# Side-chain changes in a minibinder for a SmpA / OmlA family protein

The target was a SmpA / OmlA family protein from Xanthomonadaceae, and the binder was a miniprotein of 92 residues. None of the designs was made or assayed, and all structures and binding effects are predictions.

Target sequence: MGKMICAVLLGLCLHAPHAGAQVLWEGASYGMSPAQVQQRFPRAQMPEVPDKLAGGEVEGLRLADVRMAGHAFTASFFFGHDGLMQVMLGLDGMPAQADGMRAFEAVAGELGAAHGKPHSSEWTHAPFQRRTAQWMVDGATVKVFYMDVGTASIVNVIHQARAPDAPPGPRLRTPTGSGRTGEAGRRGE

Starting design: MEEELEEIFEIEETLLEELEEVEAEAILELVEKGLDSPELTFKTPAGNKITVEGRYSAGNITFVIRITRPNGTKLKVNADPQGDARVYKIKN

A model of the two together, with the target as the first chain:
């Protein structure tokens, strides 16, 4: 009787909250429903045209006027089969390259102050200048990404739950030419 | 009717190279046309027909890429500017 009760309690502990402790962004946690996220962020609204991630996760909520590191972002909340799995902050307005680079550096500085050196980083220059920096935080990943797009730029901050082990799909990349691995950084992880 | 999809994890290296070039051209076109660009279509040296639909929203760019191979096989690729992608075989 005691061993069966202990096994049931232990089983519940093993299946519970390691994933539920994965805070992705500002109290939004892995596995939340859209209603739970809406309670946390009352100003969030269903987007008129939901975005989708590569894996088919759907944007259920969008929150305008988010400030991070002195810059204005829009937060997108992406829901998969198991609930909330990614929060993406997109820098508003597609600013000029220098302004986007400053936003990238400000965010990377803030994340570095909070979490230490990035787990990985990459800076490539062709055909587009791209920078990434990524941290592992409490079982989730946080990545900041910059790319120039002609005279403009994009900057994203991506808070993602760590996925179950599945092989990554083929990575689309522009050929870099040489084997300068120290400068190019890592792909994916 | 919704597409029936099977995720695949390997594609031919030649097709991968063609997709990387198409992504680069699609990014340039989206910027030139103000990021609500219409669908782009490419016919490649390997005989693939590649159609790209790009979208800018909430500070992010995403691509849906559709491929018809010379043998008639159809693929769908969801991709982003970071190079992360998921590839699906389309079943009729």
């Amino acid at each position: 009787m005691g061993k069966m009760i202990c096994a049931v309690l232990l089983g519940l502990c093993l299946h519970a909250p390691h994933a539920g402790a994965q805070v992705l962004w500002e109290g939004a946690s892995y596995g939340m429903s859209p209603a739970q996220v809406q309670q946390r962020f009352p100003r969030a609204q269903m987007p008129e045209v939901p975005d989708k991630l590569a894996g088919g996760e759907v944007e259920g909520l969008r929150l305008a006027d988010v400030r991070m590191a002195g810059h204005a972002f829009t937060a997108s909340f992406f829901f998969g089969h198991d609930g909330l799995m990614q929060v993406m902050l997109g820098l508003d307005g597609m600013p000029a390259q220098a302004d986007g680079m400053r936003a990238f550096e400000a965010v990377a500085g803030e994340l570095g102050a909070a979490h230490g050196k990035p787990h990985s980083s990459e800076w490539t220059h062709a055909p587009f200048q791209r920078r990434t920096a990524q941290w592992m935080v409490d079982g989730a990943t946080v990545k900041v990404f910059y790319m120039d797009v002609g005279t403009a730029s994009i900057v994203n901050v991506i808070h993602q739950a760590r996925a179950p082990d599945a092989p990554p799909g083929p990575r689309l990349r522009t050929p870099t030419g040489s084997g300068r691995t120290g400068e190019a950084g890592r792909r994916g992880e | 009717m919704e597409e029936e999809l099977e995720e695949i994890f390997e594609i031919e290296e030649t097709l991968l190279e063609e997709l990387e070039e198409v992504e680069a051209e699609a990014i340039l076109e989206l910027v030139e046309k103000g990021l609500d660009s219409p669908e782009l279509t490419f016919k490649t040296p390997a005989g693939n027909k590649i159609t790209v639909e790009g979208r800018y929203s909430a500070g992010n760019i995403t691509f849906v890429i559709r491929i018809t191979r010379p043998n008639g096989t159809k693929l769908k690729v969801n991709a982003d500017p970071q190079g992360d992608a998921r590839v699906y075989k389309i079943k009729n």

The binder lay across the target's strands and neighboring loops. Its first helix rested on target Phe128, Val149 and Leu172. Binder residues 55 to 61, spanning a turn between two strands, met a polar patch around target Asp51 and Arg62 and the nonpolar Met88 and Ile154. Farther along, binder Pro81 and Gln82 reached target Met147 and Phe145, while the following strand ran beside target Pro170 to Leu172.

Each variant was built on the best design so far, called the template, and compared with it.

## 1. A24E and G83P

With A24E and G83P, the binder was predicted to bind much less strongly, and no reliable pose emerged. Helical Ala24 had rested on target Phe128, while Gly83 only grazed target Arg171 and Leu172. Glutamate may have crowded the aromatic ring, or proline may have distorted the binder's strand; the effects could not be separated.

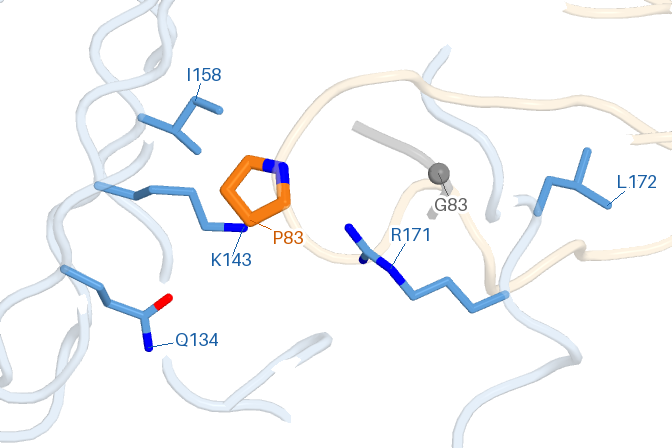
G83P laid onto the template's pose near target Arg171 and Leu172, with the old side chain gray, the new one orange and target residues blue. Only one of the repeated predictions is pictured each time, with dashes for its possible hydrogen bonds; the description keeps to bonds found in a majority of the models.

## 2. G59A

The G59A variant looked like a far worse binder than the template, with no dependable placement in the model. The backbone of binder Gly59 had hydrogen-bonded to target Asn156. Alanine can make the same backbone bond, so the turn probably needed either glycine's unusual backbone angles or its small size.

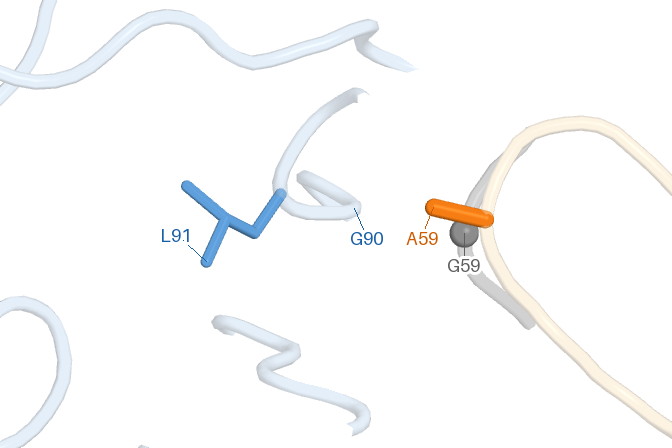
G59A beside target Gly90 and Leu91.

## 3. I27E

Introducing I27E was expected to make binding much weaker, and the complex could not be modelled with confidence. From the binder's helix, Ile27 had covered target Phe128 and Val149. A carboxylate there would likely give up water without finding a compensating partner on these nonpolar side chains.

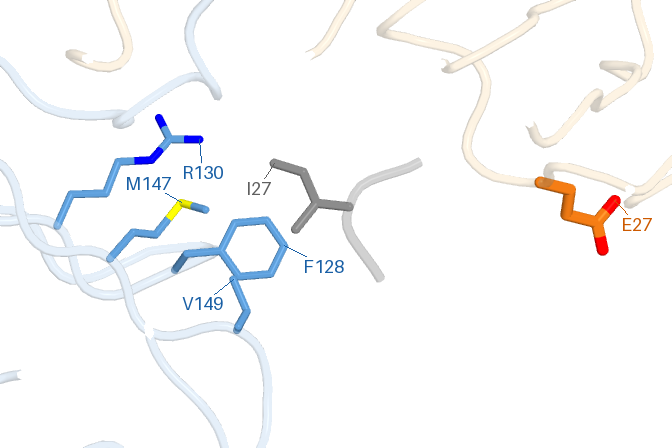
I27E laid onto the template's pose, near target Phe128, Arg130, Met147 and Val149.

## 4. A58K

Changed by A58K, the binder was predicted to hold the target far less strongly, and its position became uncertain. Ala58, in the turn, had fitted against target Arg62 and Thr74. Lysine may have been too long for that space, and it would also have brought a positive charge close to the arginine.

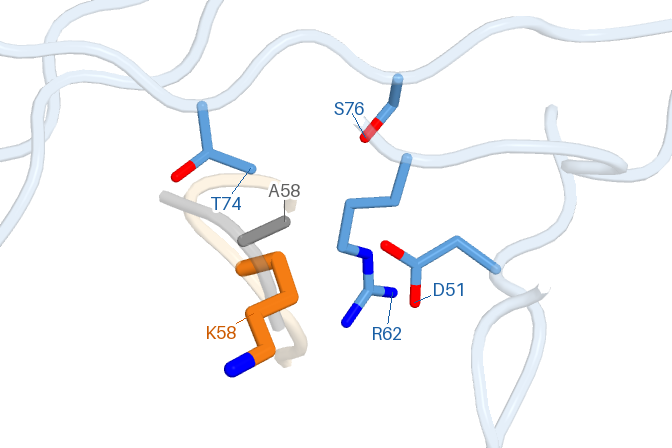
A58K among target Asp51, Arg62, Thr74 and Ser76.

## 5. N60Q and D84W

The N60Q and D84W variant appeared a much poorer binder than the template and had no trustworthy computed pose. Binder Asn60 had touched target Met88, and Asp84 had formed a salt bridge with target Arg171. Tryptophan removed that charge and added bulk, while glutamine lengthened a polar side chain beside methionine. Either could have been responsible.

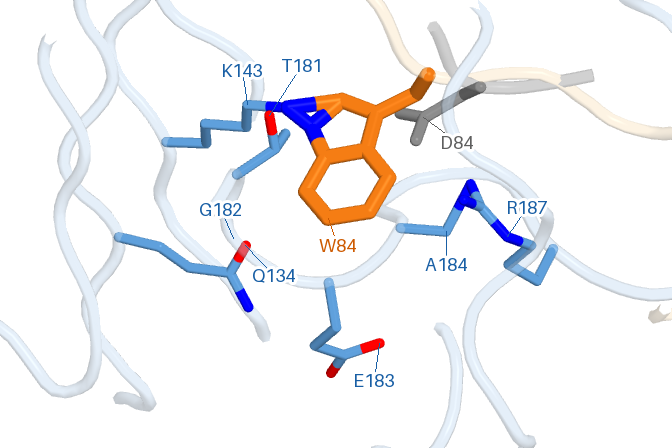
D84W near target Gln134, Lys143 and Thr181.

## 6. A58L and A85I

Adding A58L and A85I was expected to weaken binding greatly, and left no convincing pose. The binder's alanines had lain against the target, Ala58 at Arg62 and Thr74, and Ala85 at Leu172. Together with A58K, this suggested that position 58 had little room even for an uncharged side chain, although crowding at position 85 was also possible.

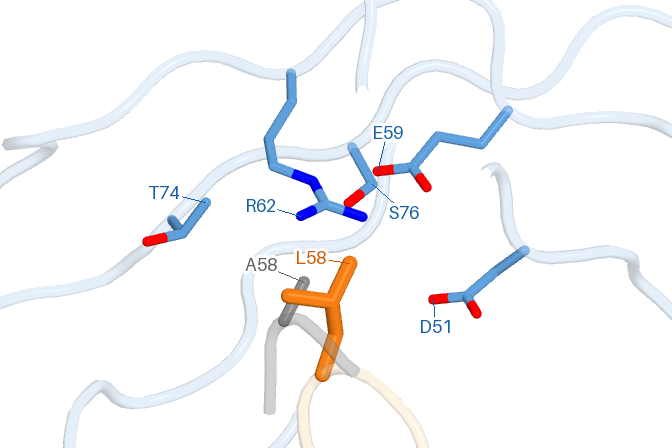
A58L near target Asp51, Arg62, Thr74 and Ser76.

## 7. Y88E

With Y88E, the binder was predicted to bind much less strongly and lacked a reliable placement. Binder Tyr88, on the last strand, had only brushed target Ala54 and Gly55. Such faint contact did not explain the loss; the ring may instead have supported the binder's own fold.

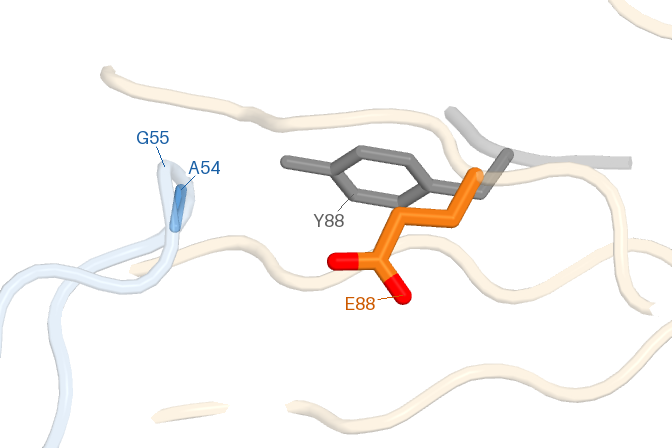
Y88E laid onto the template's pose, beside target Ala54 and Gly55.

## 8. F9E and L19A

The F9E and L19A variant looked far worse than the template, with no settled pose in the prediction. Binder Phe9 had skimmed the target loop from Pro167 to Pro170, and helical Leu19 had leaned on target Leu172. Both changes removed hydrophobic surface that could have served the interface or the fold, and neither was isolated.

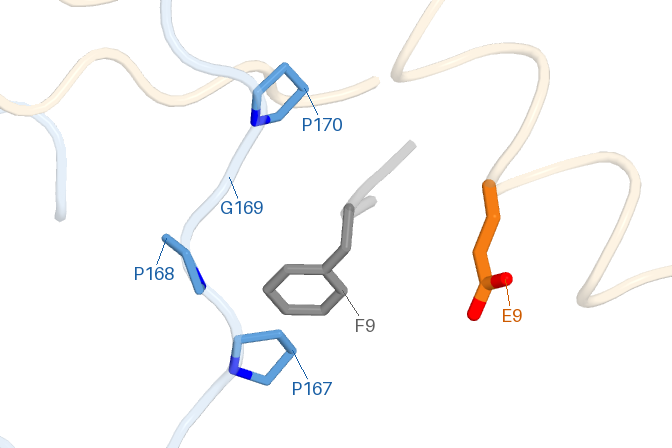
F9E laid onto the template's pose, along target Pro167 to Pro170.

## 9. Q82F

Introducing Q82F was expected to make binding weaker. Gln82, in a binder loop, had lain against target Phe145; phenylalanine kept that contact and also reached target Ile158. The added nonpolar contact did not account for the outcome, though a rigid ring may have suited this site less well than a flexible amide. The starting design remained the template.

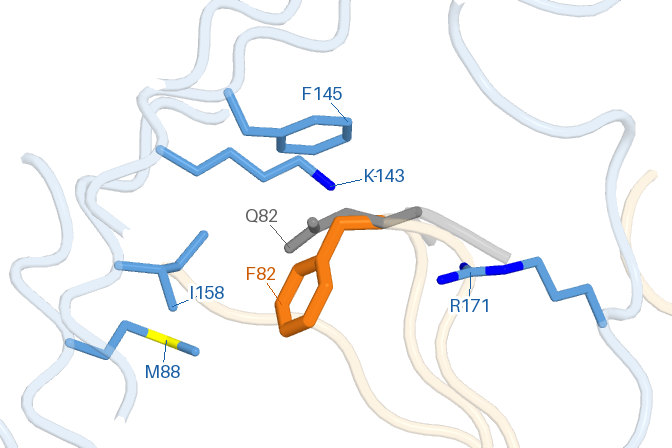
Q82F near target Lys143, Phe145 and Ile158.

## 10. N60L

With N60L, the binder was predicted to bind more strongly. Asn60, on the strand just after the turn, had touched target Met88, whereas leucine met both Met88 and Asp51. The hydrogen bond from binder Ser57 to target Asp51 was lost.

Leucine is close to asparagine in size but has no amide to strip of water, so it probably suited the methionine surface better. That reading also fitted the earlier variant containing polar Gln60. N60L was carried forward in the new template.

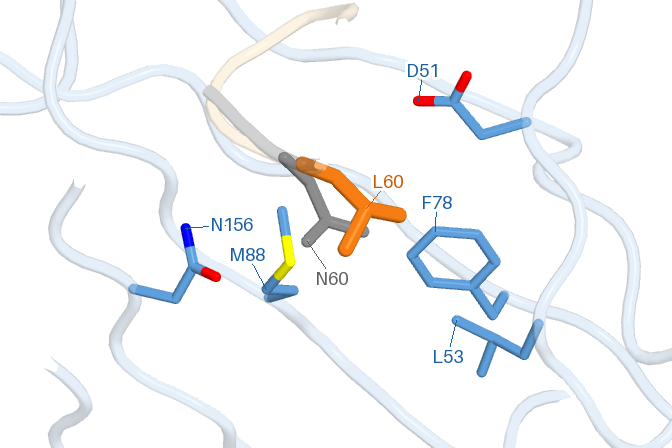
N60L among target Asp51, Leu53, Phe78, Met88 and Asn156.

## 11. E17K and P81I

The E17K and P81I variant looked like a better binder than the template in the prediction. Neither glutamate nor lysine at helix position 17 made lasting contact with the target. In the binder's loop, Ile81 lay on target Phe145 and Met147, as Pro81 had in the template. Binder Ala58 lost contact with target Thr74, and binder Asn78 and Arg86 drew away from target Ala54.

Isoleucine may have filled the nonpolar patch better or relaxed the loop, but lysine could have helped indirectly, and the contacts did not decide between them. Both changes joined N60L in the template.

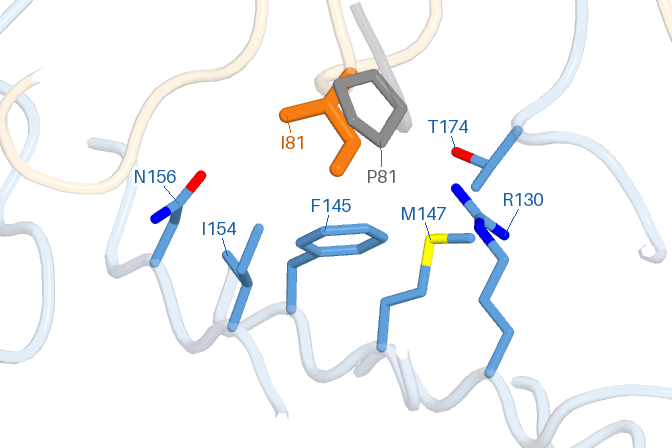
P81I near target Phe145, Met147 and Ile154.

## 12. Q82N and R86K

Adding Q82N and R86K was expected to weaken binding. In the template, binder Gln82 had hydrogen-bonded to target Gln86 and touched Ile158. The shorter asparagine kept the Ile158 contact but bonded to target Asn156 instead, and through its backbone to Lys143. Binder Lys86 lay against target Gly55, as the arginine had. Glutamine's reach may have mattered, but R86K could have contributed. Neither change was kept.

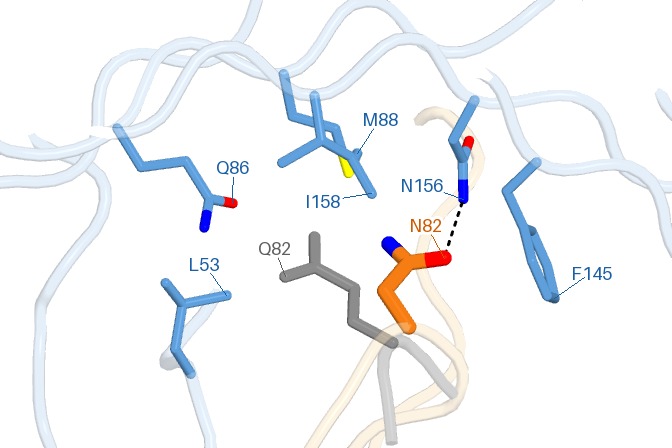
Q82N near target Gln86, Phe145, Asn156 and Ile158.

## 13. F9D and E23K

With F9D and E23K, the binder was predicted to bind about as strongly as the template. Binder position 9 exchanged light contact with target Pro167 to Pro170 for a graze of Arg171. Helical Glu23 had brushed target Leu172 and Arg173, while lysine had no steady partner. The pose shifted, and binder Ile11 gained a backbone-to-backbone hydrogen bond with target Arg173, perhaps offsetting the small losses. The template was unchanged.

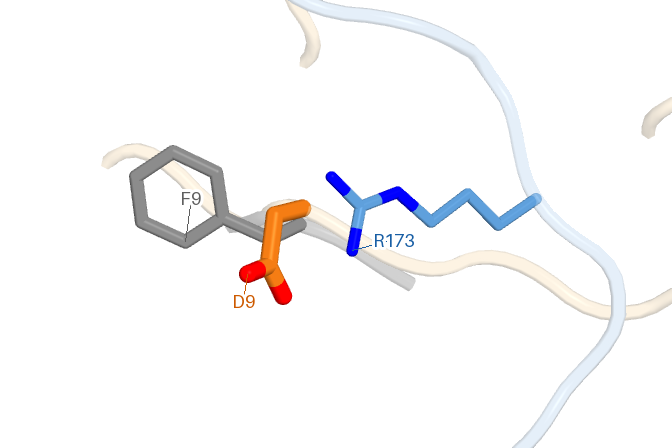
F9D with the earlier binder laid onto the new pose, beside target Arg173.

## 14. F9D and K43T

The F9D and K43T variant looked neither better nor worse than the template as a predicted binder, and was set aside. Binder Asp9 lightly touched target Arg173 in place of the proline-rich loop, and strand position 43 had no steady target contact before or after. In the shifted pose, binder Leu35 met target Met94. The ring of Phe9 thus seemed dispensable here, hinting that L19A had mattered in variant 8, although that involved a different template and a different acid.

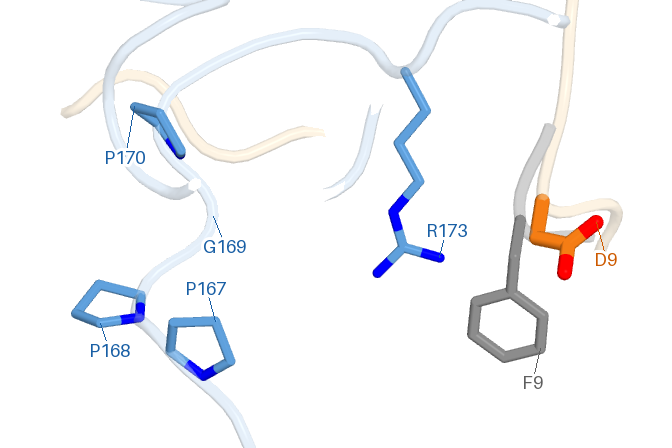
F9D near target Pro167 to Pro170 and Arg173.

## 15. E23K and D80N

Adding E23K and D80N was expected to make little difference to binding. Binder Lys23 again had no stable contact, and Asn80 lost the hydrogen bond that Asp80 had made to the backbone of target Ala54. As the pose moved, binder Asn78 met target Ala54, Ile81 reached target Ile154, and Gln82 made a backbone hydrogen bond to target Arg130, while binder Leu28 left target Phe128. Gains and losses apparently balanced, and the template stood.

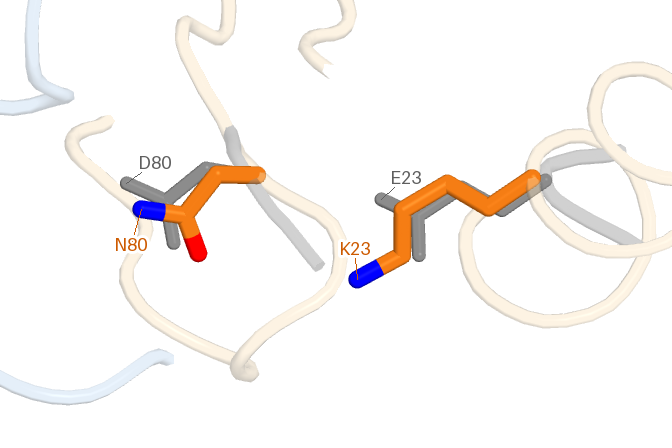
E23K and D80N with the earlier binder laid onto the new pose, with no target residue close enough to be drawn.

## 16. L16E and E23K

Changed by L16E and E23K, the binder was predicted to bind about as well as before. Helical Leu16 had rested on target Leu172, whereas glutamate only skimmed Leu172 and Arg173, and Lys23 found no lasting partner. The pose shifted and binder Val87 left target Pro170. Tolerance of these losses suggested that this target loop was accommodating. The changes were not retained.

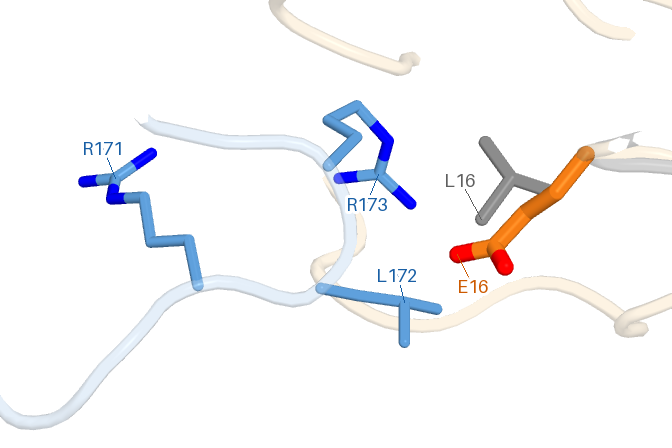
L16E beside target Arg171, Leu172 and Arg173.

## 17. E23K

The variant with E23K alone looked about equal to the template in predicted binding. The faint contact of binder Glu23 with target Leu172 and Arg173 disappeared, but the pose shifted so that binder Glu10 touched Arg173 and Ile11 paired with its backbone. Position 23 appeared peripheral enough to accept either charge, and the template was kept.

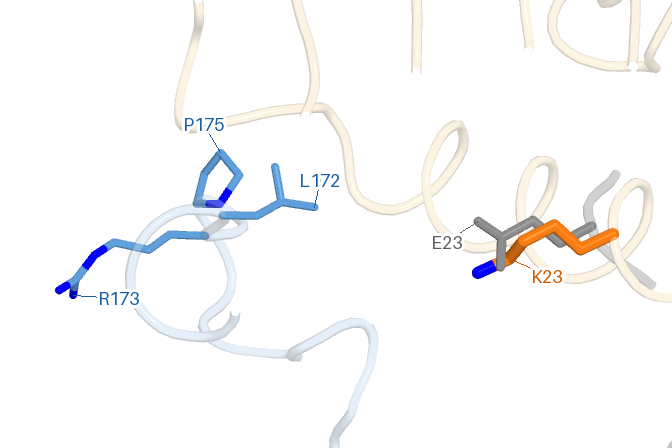
E23K near target Leu172, Arg173 and Pro175.

## The resulting design

The best design was variant 11, carrying E17K, N60L and P81I. It was predicted to bind far better than the starting design, with a confidently modelled interface.

Final sequence: MEEELEEIFEIEETLLKELEEVEAEAILELVEKGLDSPELTFKTPAGNKITVEGRYSAGLITFVIRITRPNGTKLKVNADIQGDARVYKIKN

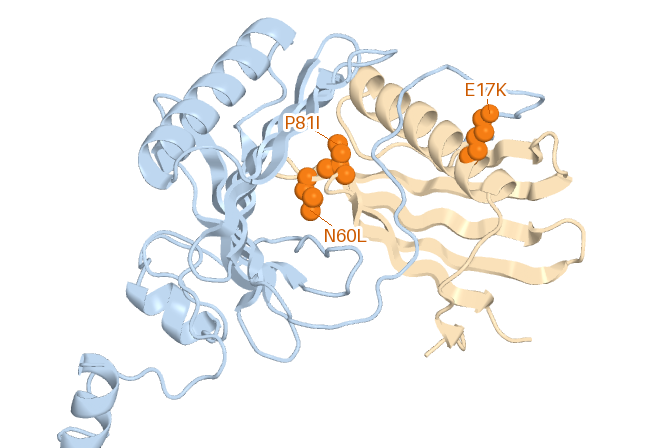
The whole final complex, with the target pale blue, the binder pale orange and the side chains that differ from the start as orange spheres.

## What the target wanted from a binder

The predictions favored nonpolar side chains against the target's strands. In the final model, binder Leu60 sat among target Asp51, Leu53, Phe78 and Met88, and it was the only change shown to help on its own. Binder Ile81 covered target Phe145 and Met147, Ile61 met Ile154, and helical Ile27, Leu28 and Val31 covered the patch around Phe128 and Val149.

They also favored a compact turn, with binder Ala58 against target Arg62 and Gly59 bonded to target Asn156. Polar contacts flanked this core: binder Arg55 paired with target Asp51, Ser57 with Arg62, and Gln82 with Gln86. Variants retaining glutamine at position 82 fared better than those with phenylalanine or asparagine.

The clearest things to avoid were larger residues at binder positions 58 and 59 and glutamate in place of Ile27 or Tyr88. Binder positions 24, 83, 84, 85 and 19 called for caution, having been changed only in pairs that fared badly. Charge changes at positions 9, 16 and 23, beside the target's proline-rich loop, were tolerated in the final template but brought no predicted gain.